Client: What surface does this nanobody cover on its target, leucine-rich repeat-containing protein 45-like isoform X1?

The target sequence is: MEDFRRTYLRLCKESGVEPQESMVARLQGGGAQGSSLDLSGQSLSAETCSVLARAFQRDTVFTEVLLSDCMLSEEGAKVLLSGLSGNTTVKVLDLKGNNLRSTGAEVLGKLLALNKTLRR

The starting binder is: EVQLVESGGGQVETGGSLRLSCQASGSLDSLNSVAWFRQRPGKEREFVATIWMLNDVATYGSSVKGRFTISRDNAKSTVYLQMNSLKPEDTAVYYCYAKKGRTESWGQGTQVTVSS

Predicted structure:
């Protein structure tokens, strides 16, 4: 199984997106371990959110995705949540501390109505 | 399982516009996303654009952002790629791609050629 750091870099190249160096460092430093992806406290650009959405659209090994305090923009959050709509593995999604506004909450509501795997 | 048929490719001069169409065999609302990829001569296939059916959010590859627009028409079960300000570098075979859960579907591709 390809590790998630390599997946991130490959999808960035495919999209012409410059990888965030801090993101690469986090993934090398144990941000992706077993079935848990913990990027909490990592600032995520809108471009990185788009790459992650594409990664989540493919089935991954992660059942837990922790994104607390990631400084998500409204656009970034909407894209991430859209990528989870067809995901069948993630059960726990932590988005605390990102100051999501009413638009983000609406997308989350739509996601929870459609995605029966996601519990939180 | 979803059939995808691309159309609208052709030859156009630098600075011109084209609109590609991707017609799906079923309702677009049954899909999670529809995307366009392209393969330029001698290059790996690259991401062009995605539209997410959940909320119509669109994302773009860096080389086309601001020039290309992805959209959909549910009544026609069709996703469009509006390509403006075309450059010779946009010459490629363009592929439609759809994702439904774990199922991937690819179109056969349509050639776009941008002349100087």
């Amino acid at each position: 199984m390809e590790d998630f750091r390599r997946t991130y870099l490959r999808l960035c190249k495919e999209s012409g997106v410059e990888p965030q160096e801090s993101m690469v460092a986090r993934l090398q430093g144990g941000g992706a371990q077993g079935s848990s992806l913990d990027l909490s406290g990592q600032s995520l650009s809108a471009e990185t959110c788009s790459v992650l959405a594409r990664a989540f659209q493919r089935d991954t090994v992660f059942t837990e995705v922790l994104l607390s305090d990631c400084m998500l923009s409204e656009e970034g959050a909407k894209v991430l949540l859209s990528g989870l709509s067809g995901n069948t593995t993630v059960k726990v999604l932590d988005l605390k501390g990102n100051n999501l506004r009413s638009t983000g909450a609406e997308v989350l509501g739509k996601l929870l109505a459609l995605n029966k795997t996601l519990r939180r | 399982e979803v059939q995808l048929v691309e159309s609208g490719g052709g030859q156009v001069e630098t600075g011109g516009s084209l609109r590609l169409s991707c017609q799906a065999s079923g309702s677009l609302d049954s899909l999670n996303s529809v995307a366009w990829f392209r393969q330029r001569p001698g290059k790996e296939r690259e991401f062009v654009a995605t539209i997410w059916m959940l909320n119509d959010v669109a994302t773009y590859g860096s080389s086309v952002k601001g020039r290309f627009t992805i959209s959909r028409d549910n009544a026609k079960s069709t996703v469009y790629l509006q390509m403006n300000s075309l450059k010779p570098e946009d010459t490629a075979v363009y592929y439609c791609y759809a994702k439904k859960g774990r199922t991937e579907s690819w179109g056969q591709g349509t050639q776009v050629t941008v002349s100087s």

Consultant: It covers several helices and their adjoining loops, where charged and polar side chains mix with hydrophobic ones. All structures and binding effects here are computed estimates that experiments would have to confirm. Numbering runs sequentially along each chain, without an antibody scheme. Each candidate is compared with the current lead, initially the starting binder.

Client: In CDR1, Ser33 hydrogen-bonds to target Gln57. Suppose S33D were introduced. What would happen to binding?

Consultant: It would probably weaken. Aspartate keeps the bond, and binder Glu104 gains a salt bridge with target Arg58, so the contacts don't explain the loss.

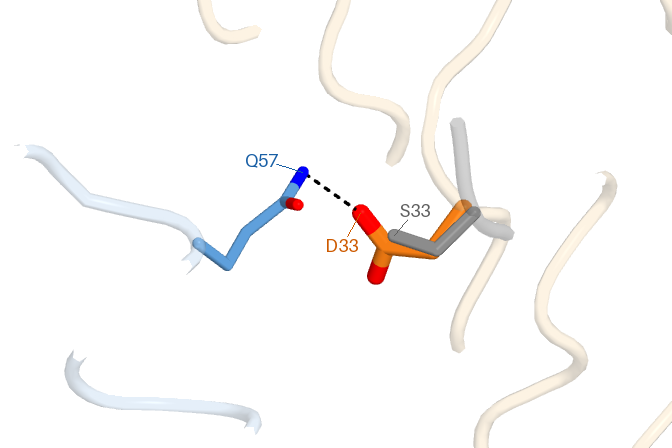
S33D beside target Gln57, with the old side chain gray, the new one orange and target residues blue. Each close-up shows one of several predicted models, with close polar atoms joined by dashes; the text follows the consensus of the predictions, so the two can differ.

Client: Thr59, in CDR2, rests against target Ser50 and Val79. Weaker or stronger with T59S?

Consultant: Much weaker, by prediction, and no reliable pose emerges. Serine lacks threonine's methyl group, which may be needed for that packing.

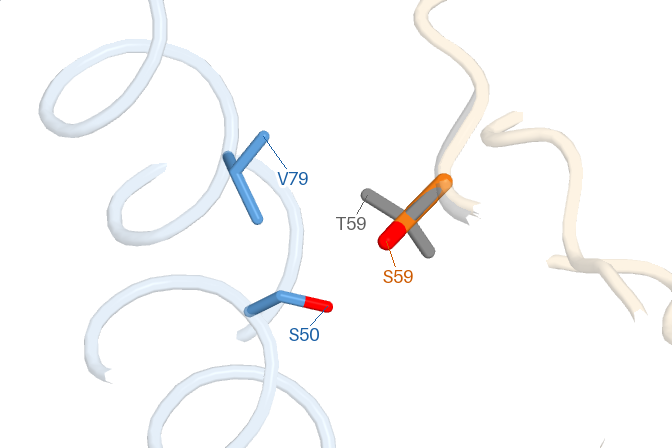
T59S laid onto the earlier pose, with target Ser50 and Val79.

Client: Leu54, also in CDR2, touches target Ser85 and Lys110. How would binding shift with L54F?

Consultant: It would probably not shift. Phenylalanine adds target Leu111 and Leu114 and a backbone hydrogen bond to Lys110, but binder Val57 loses target Lys78, perhaps offsetting the gain.

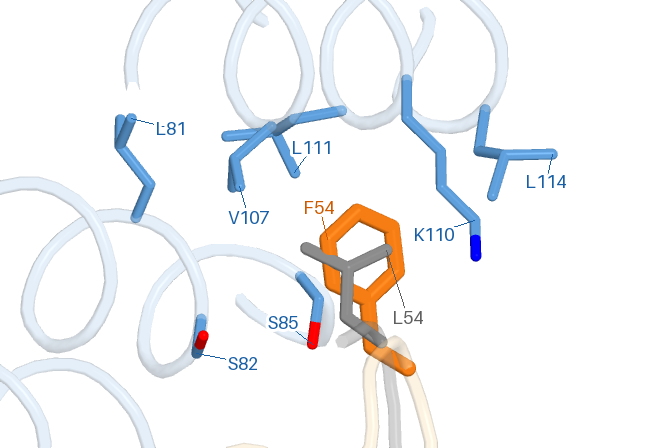
L54F among target Ser85, Lys110, Leu111 and Leu114.

Client: Suppose that same leucine became tyrosine, L54Y. What then?

Consultant: Binding would likely weaken sharply. This candidate cannot be placed with confidence. Tyrosine differs from phenylalanine only by a hydroxyl, which may be hard to accommodate here.

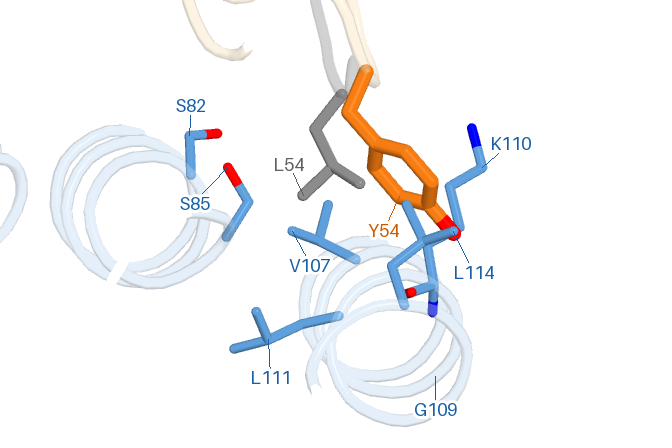
L54Y laid onto the earlier pose, near target Ser85, Lys110 and Leu114.

Client: Weaker or stronger with L54G, which removes that side chain?

Consultant: Neither, probably. Glycine makes no lasting contact, but the modelled binder sits differently, so this says little about leucine's value in the original pose.

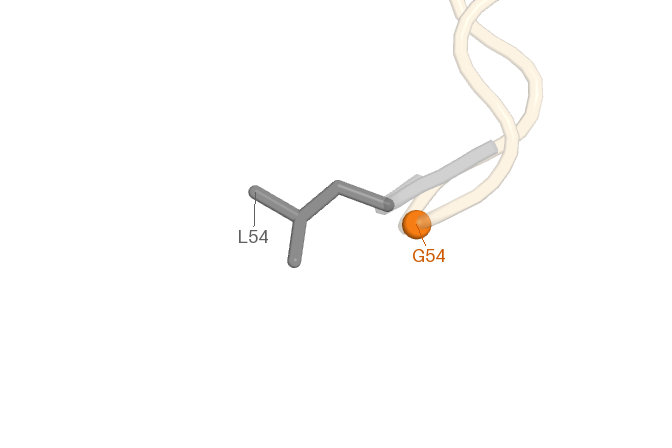
L54G, with the old binder laid onto the new pose.

Client: Lys99, in CDR3, lies against target Gln57. How would binding respond to K99F?

Consultant: It would likely weaken. The ring touches target Gln57 and Arg58. Elsewhere, binder Asn55 reaches target Val107 and binder Glu104 pairs with Arg58, while binder Val57 loses target Lys78. This polar patch may suit a flexible, charged side chain better.

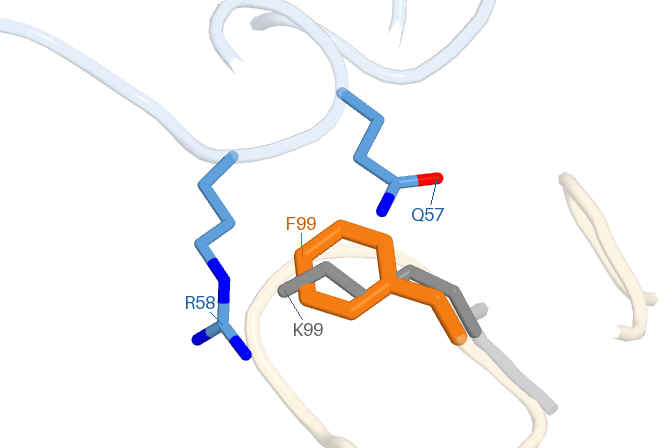
K99F beside target Gln57 and Arg58.

Client: Asn32, in CDR1, contacts target Gly86. Suppose the binder carried N32P?

Consultant: Probably little change at all. Proline keeps that contact, suggesting a compact ring fits. The starting binder remains the current lead.

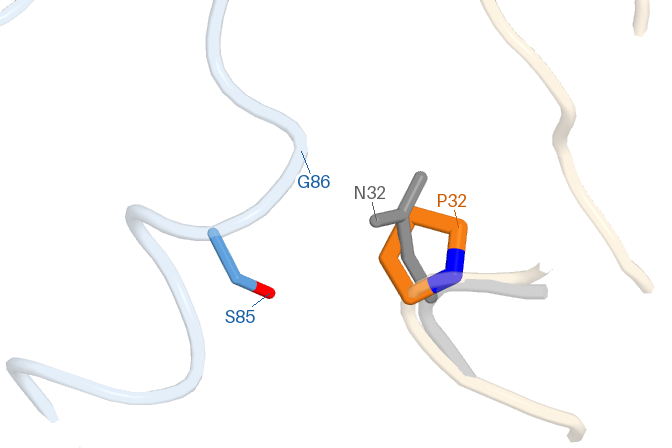
N32P beside target Ser85 and Gly86.

Client: Arg102, in CDR3, forms a salt bridge with target Asp59. Weaker or stronger with R102Q?

Consultant: Stronger, by prediction, and this becomes the current lead. Glutamine hydrogen-bonds to the target backbone at Gln57, Asp59 and Gly86, and to Asp59's side chain. Its shorter amide, both donor and acceptor, seems to match these loops better. The Asn55 and Glu104 contacts seen with K99F also appear, though they did not rescue that candidate.

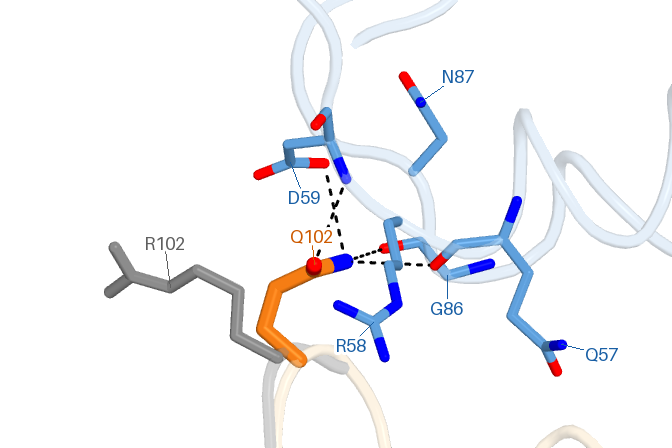
R102Q among target Gln57, Arg58, Asp59 and Gly86.

Client: Binder Leu54 now touches target Lys110 and Leu111. How would binding shift with L54W?

Consultant: It would probably stay level, so leucine remains. Tryptophan hydrogen-bonds to target Ser85 and the Ser82 backbone, and also reaches Val107 and Leu114. However, binder Asn55 loses Val107, and binder Trp52 trades packing for a hydrogen bond at target Gln57. Gains and losses may cancel.

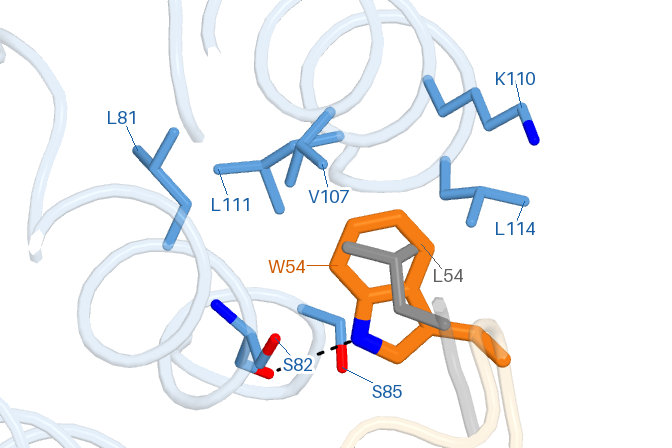
L54W among target Ser82, Ser85, Val107, Lys110 and Leu114.

Client: Asn55, in CDR2, hydrogen-bonds to target Ser82 and touches Val107. Suppose N55F were introduced?

Consultant: Binding would likely improve, and the mutation joins R102Q in the current lead. The ring gives up the hydrogen bond and lies against target Lys78, Val107 and Lys110, while binder Leu54 gains target Leu114. Lysine's long hydrocarbon stem can support a ring, which plausibly explains the benefit.

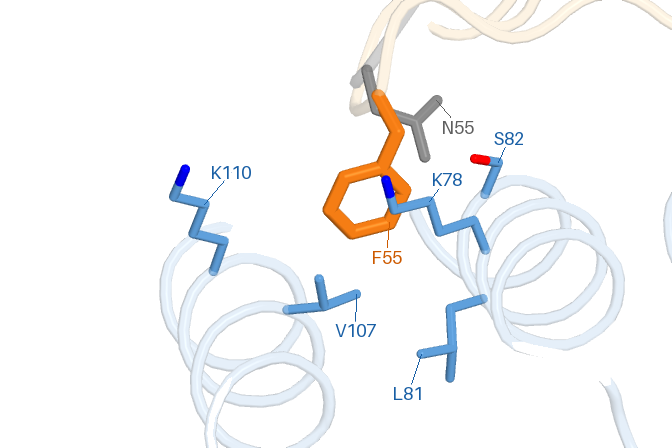
N55F among target Lys78, Ser82, Val107 and Lys110.

Client: Val57, in CDR2, sits against target Lys78 and Val79. Weaker or stronger with V57M?

Consultant: Weaker is the prediction. Methionine keeps both contacts and adds target Glu75, but immobilizing a long, flexible chain may cost more than the extra contact returns.

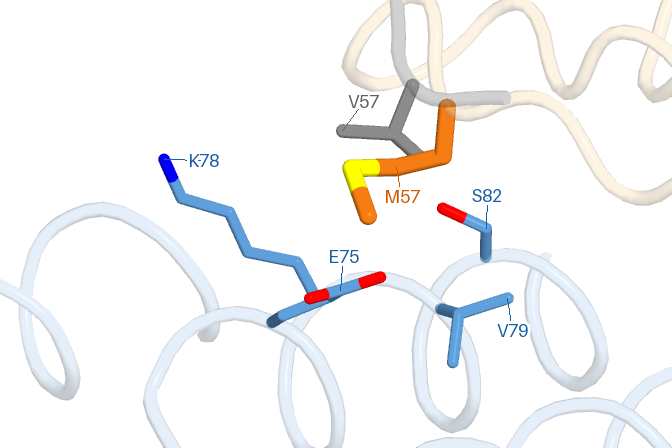
V57M beside target Glu75, Lys78 and Val79.

Client: Binder Asn32 now hydrogen-bonds to target Ser85. How would binding change with N32Y?

Consultant: It would likely weaken greatly. Tyrosine leans on target Ser85 and Gly86 without that bond, and binder Gln102 loses its packing against target Asp59. The bulky ring may disturb the neighboring polar contacts.

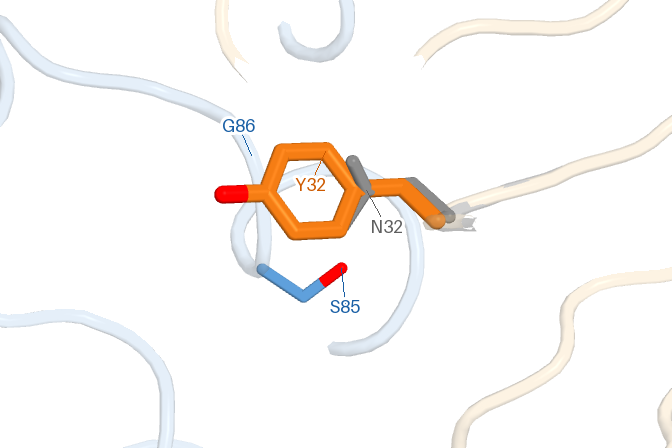
N32Y beside target Ser85 and Gly86.

Client: Tyr97, in CDR3, only grazes target Gln57 and Arg58. Suppose Y97T were made?

Consultant: Probably little would change, and the current lead stands. Threonine has no persistent target contact, and there was apparently little to lose.

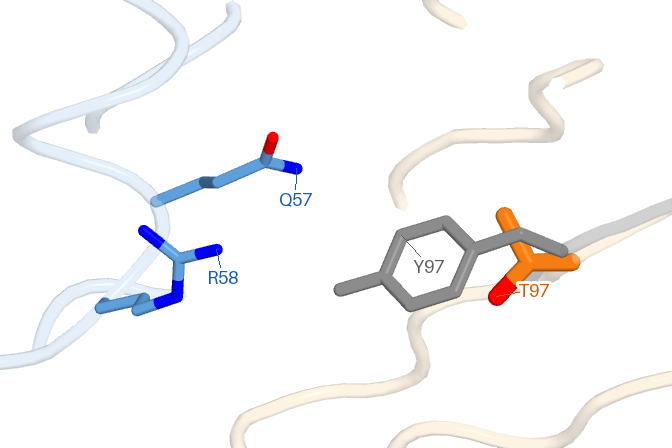
Y97T near target Gln57 and Arg58.

Client: Binder Ser33 still hydrogen-bonds to target Gln57. Weaker or stronger with S33L?

Consultant: Far weaker, as modelled. Leucine touches Gln57 but cannot supply that bond, and binder Gln102 no longer packs against target Asp59. Together with S33D, this suggests the position needs something small, polar and uncharged.

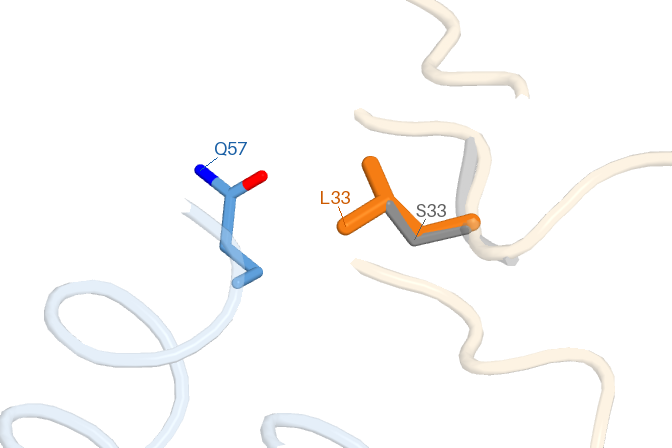
S33L beside target Gln57.

Client: With Phe55 beside it, binder Leu54 contacts target Leu111 and Leu114. How would binding shift with L54W now?

Consultant: It would probably strengthen, making this the current lead. Tryptophan spreads over target Leu81, Ser82, Ser85, Lys110 and Leu114, with a backbone hydrogen bond to Lys110. Binder Phe55 exchanges target Val107 for Glu106. Only N55F separates this candidate from the earlier L54W, so tryptophan's benefit appears to depend on its aromatic neighbor.

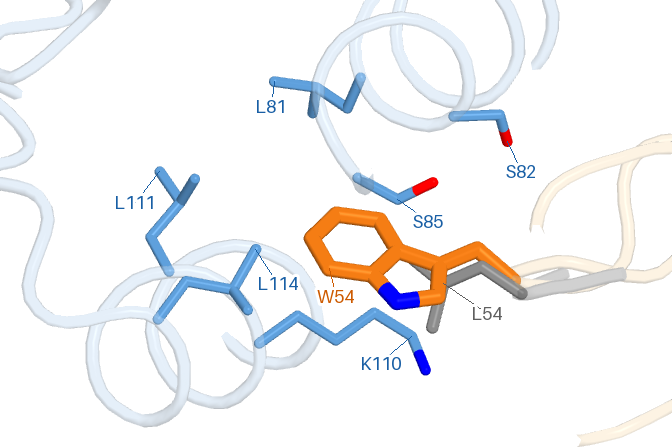
L54W among target Leu81, Ser82, Ser85, Lys110 and Leu114.

Client: Leu31, in CDR1, has no consistent contact with the target. Suppose L31I were introduced?

Consultant: Binding would probably weaken. Isoleucine makes no stable contact either, but binder Gln102 shifts its packing from target Asp59 to Thr88. The effect may be indirect, through loop shape.

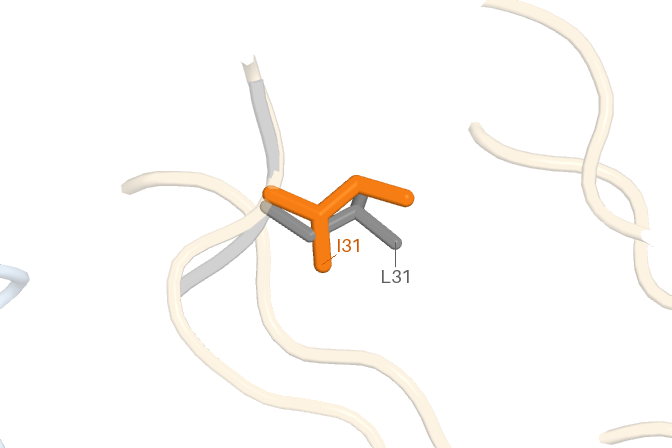
L31I in the binder.

Client: Which design comes out best overall?

Consultant: The one carrying R102Q, N55F and L54W. It is predicted to bind far better than the starting binder, with a confidently modelled interface.

Its sequence is: EVQLVESGGGQVETGGSLRLSCQASGSLDSLNSVAWFRQRPGKEREFVATIWMWFDVATYGSSVKGRFTISRDNAKSTVYLQMNSLKPEDTAVYYCYAKKGQTESWGQGTQVTVSS

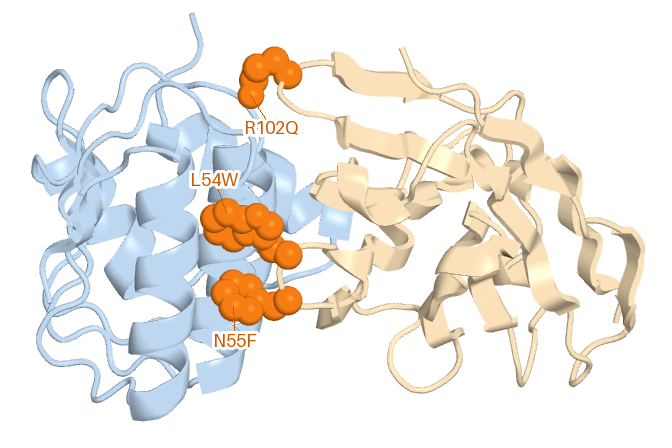
The whole final complex, with the target pale blue, the binder pale orange and the mutated side chains as orange spheres.

Client: So what does this target want from a binder?

Consultant: The predictions favor paired aromatics in CDR2, Trp54 and Phe55, against the target helices bearing Lys78, Leu81, Lys110 and Leu114. Around target Gln57, Arg58 and Asp59, they favor polar binder residues: a small Ser33, a flexible Lys99 and Gln102 bonding to backbone, with Glu104 supplying a salt bridge. Compact, branched Val57 and Thr59 suit the binder's contact with target Val79.

Binder Trp52 also covers target Ala53, Gln57 and Gly83, while framework Phe37, Phe47 and Ser62 hold the target from Glu14 to Gly16, though no candidate tests alternatives there.

In the binder, the predictions argue against tyrosine at 32 or 54, aspartate or leucine at 33, methionine at 57, serine at 59, phenylalanine at 99 and even isoleucine at 31. They favor judging each side chain alongside its neighbors, since extra contacts alone often bring no predicted gain.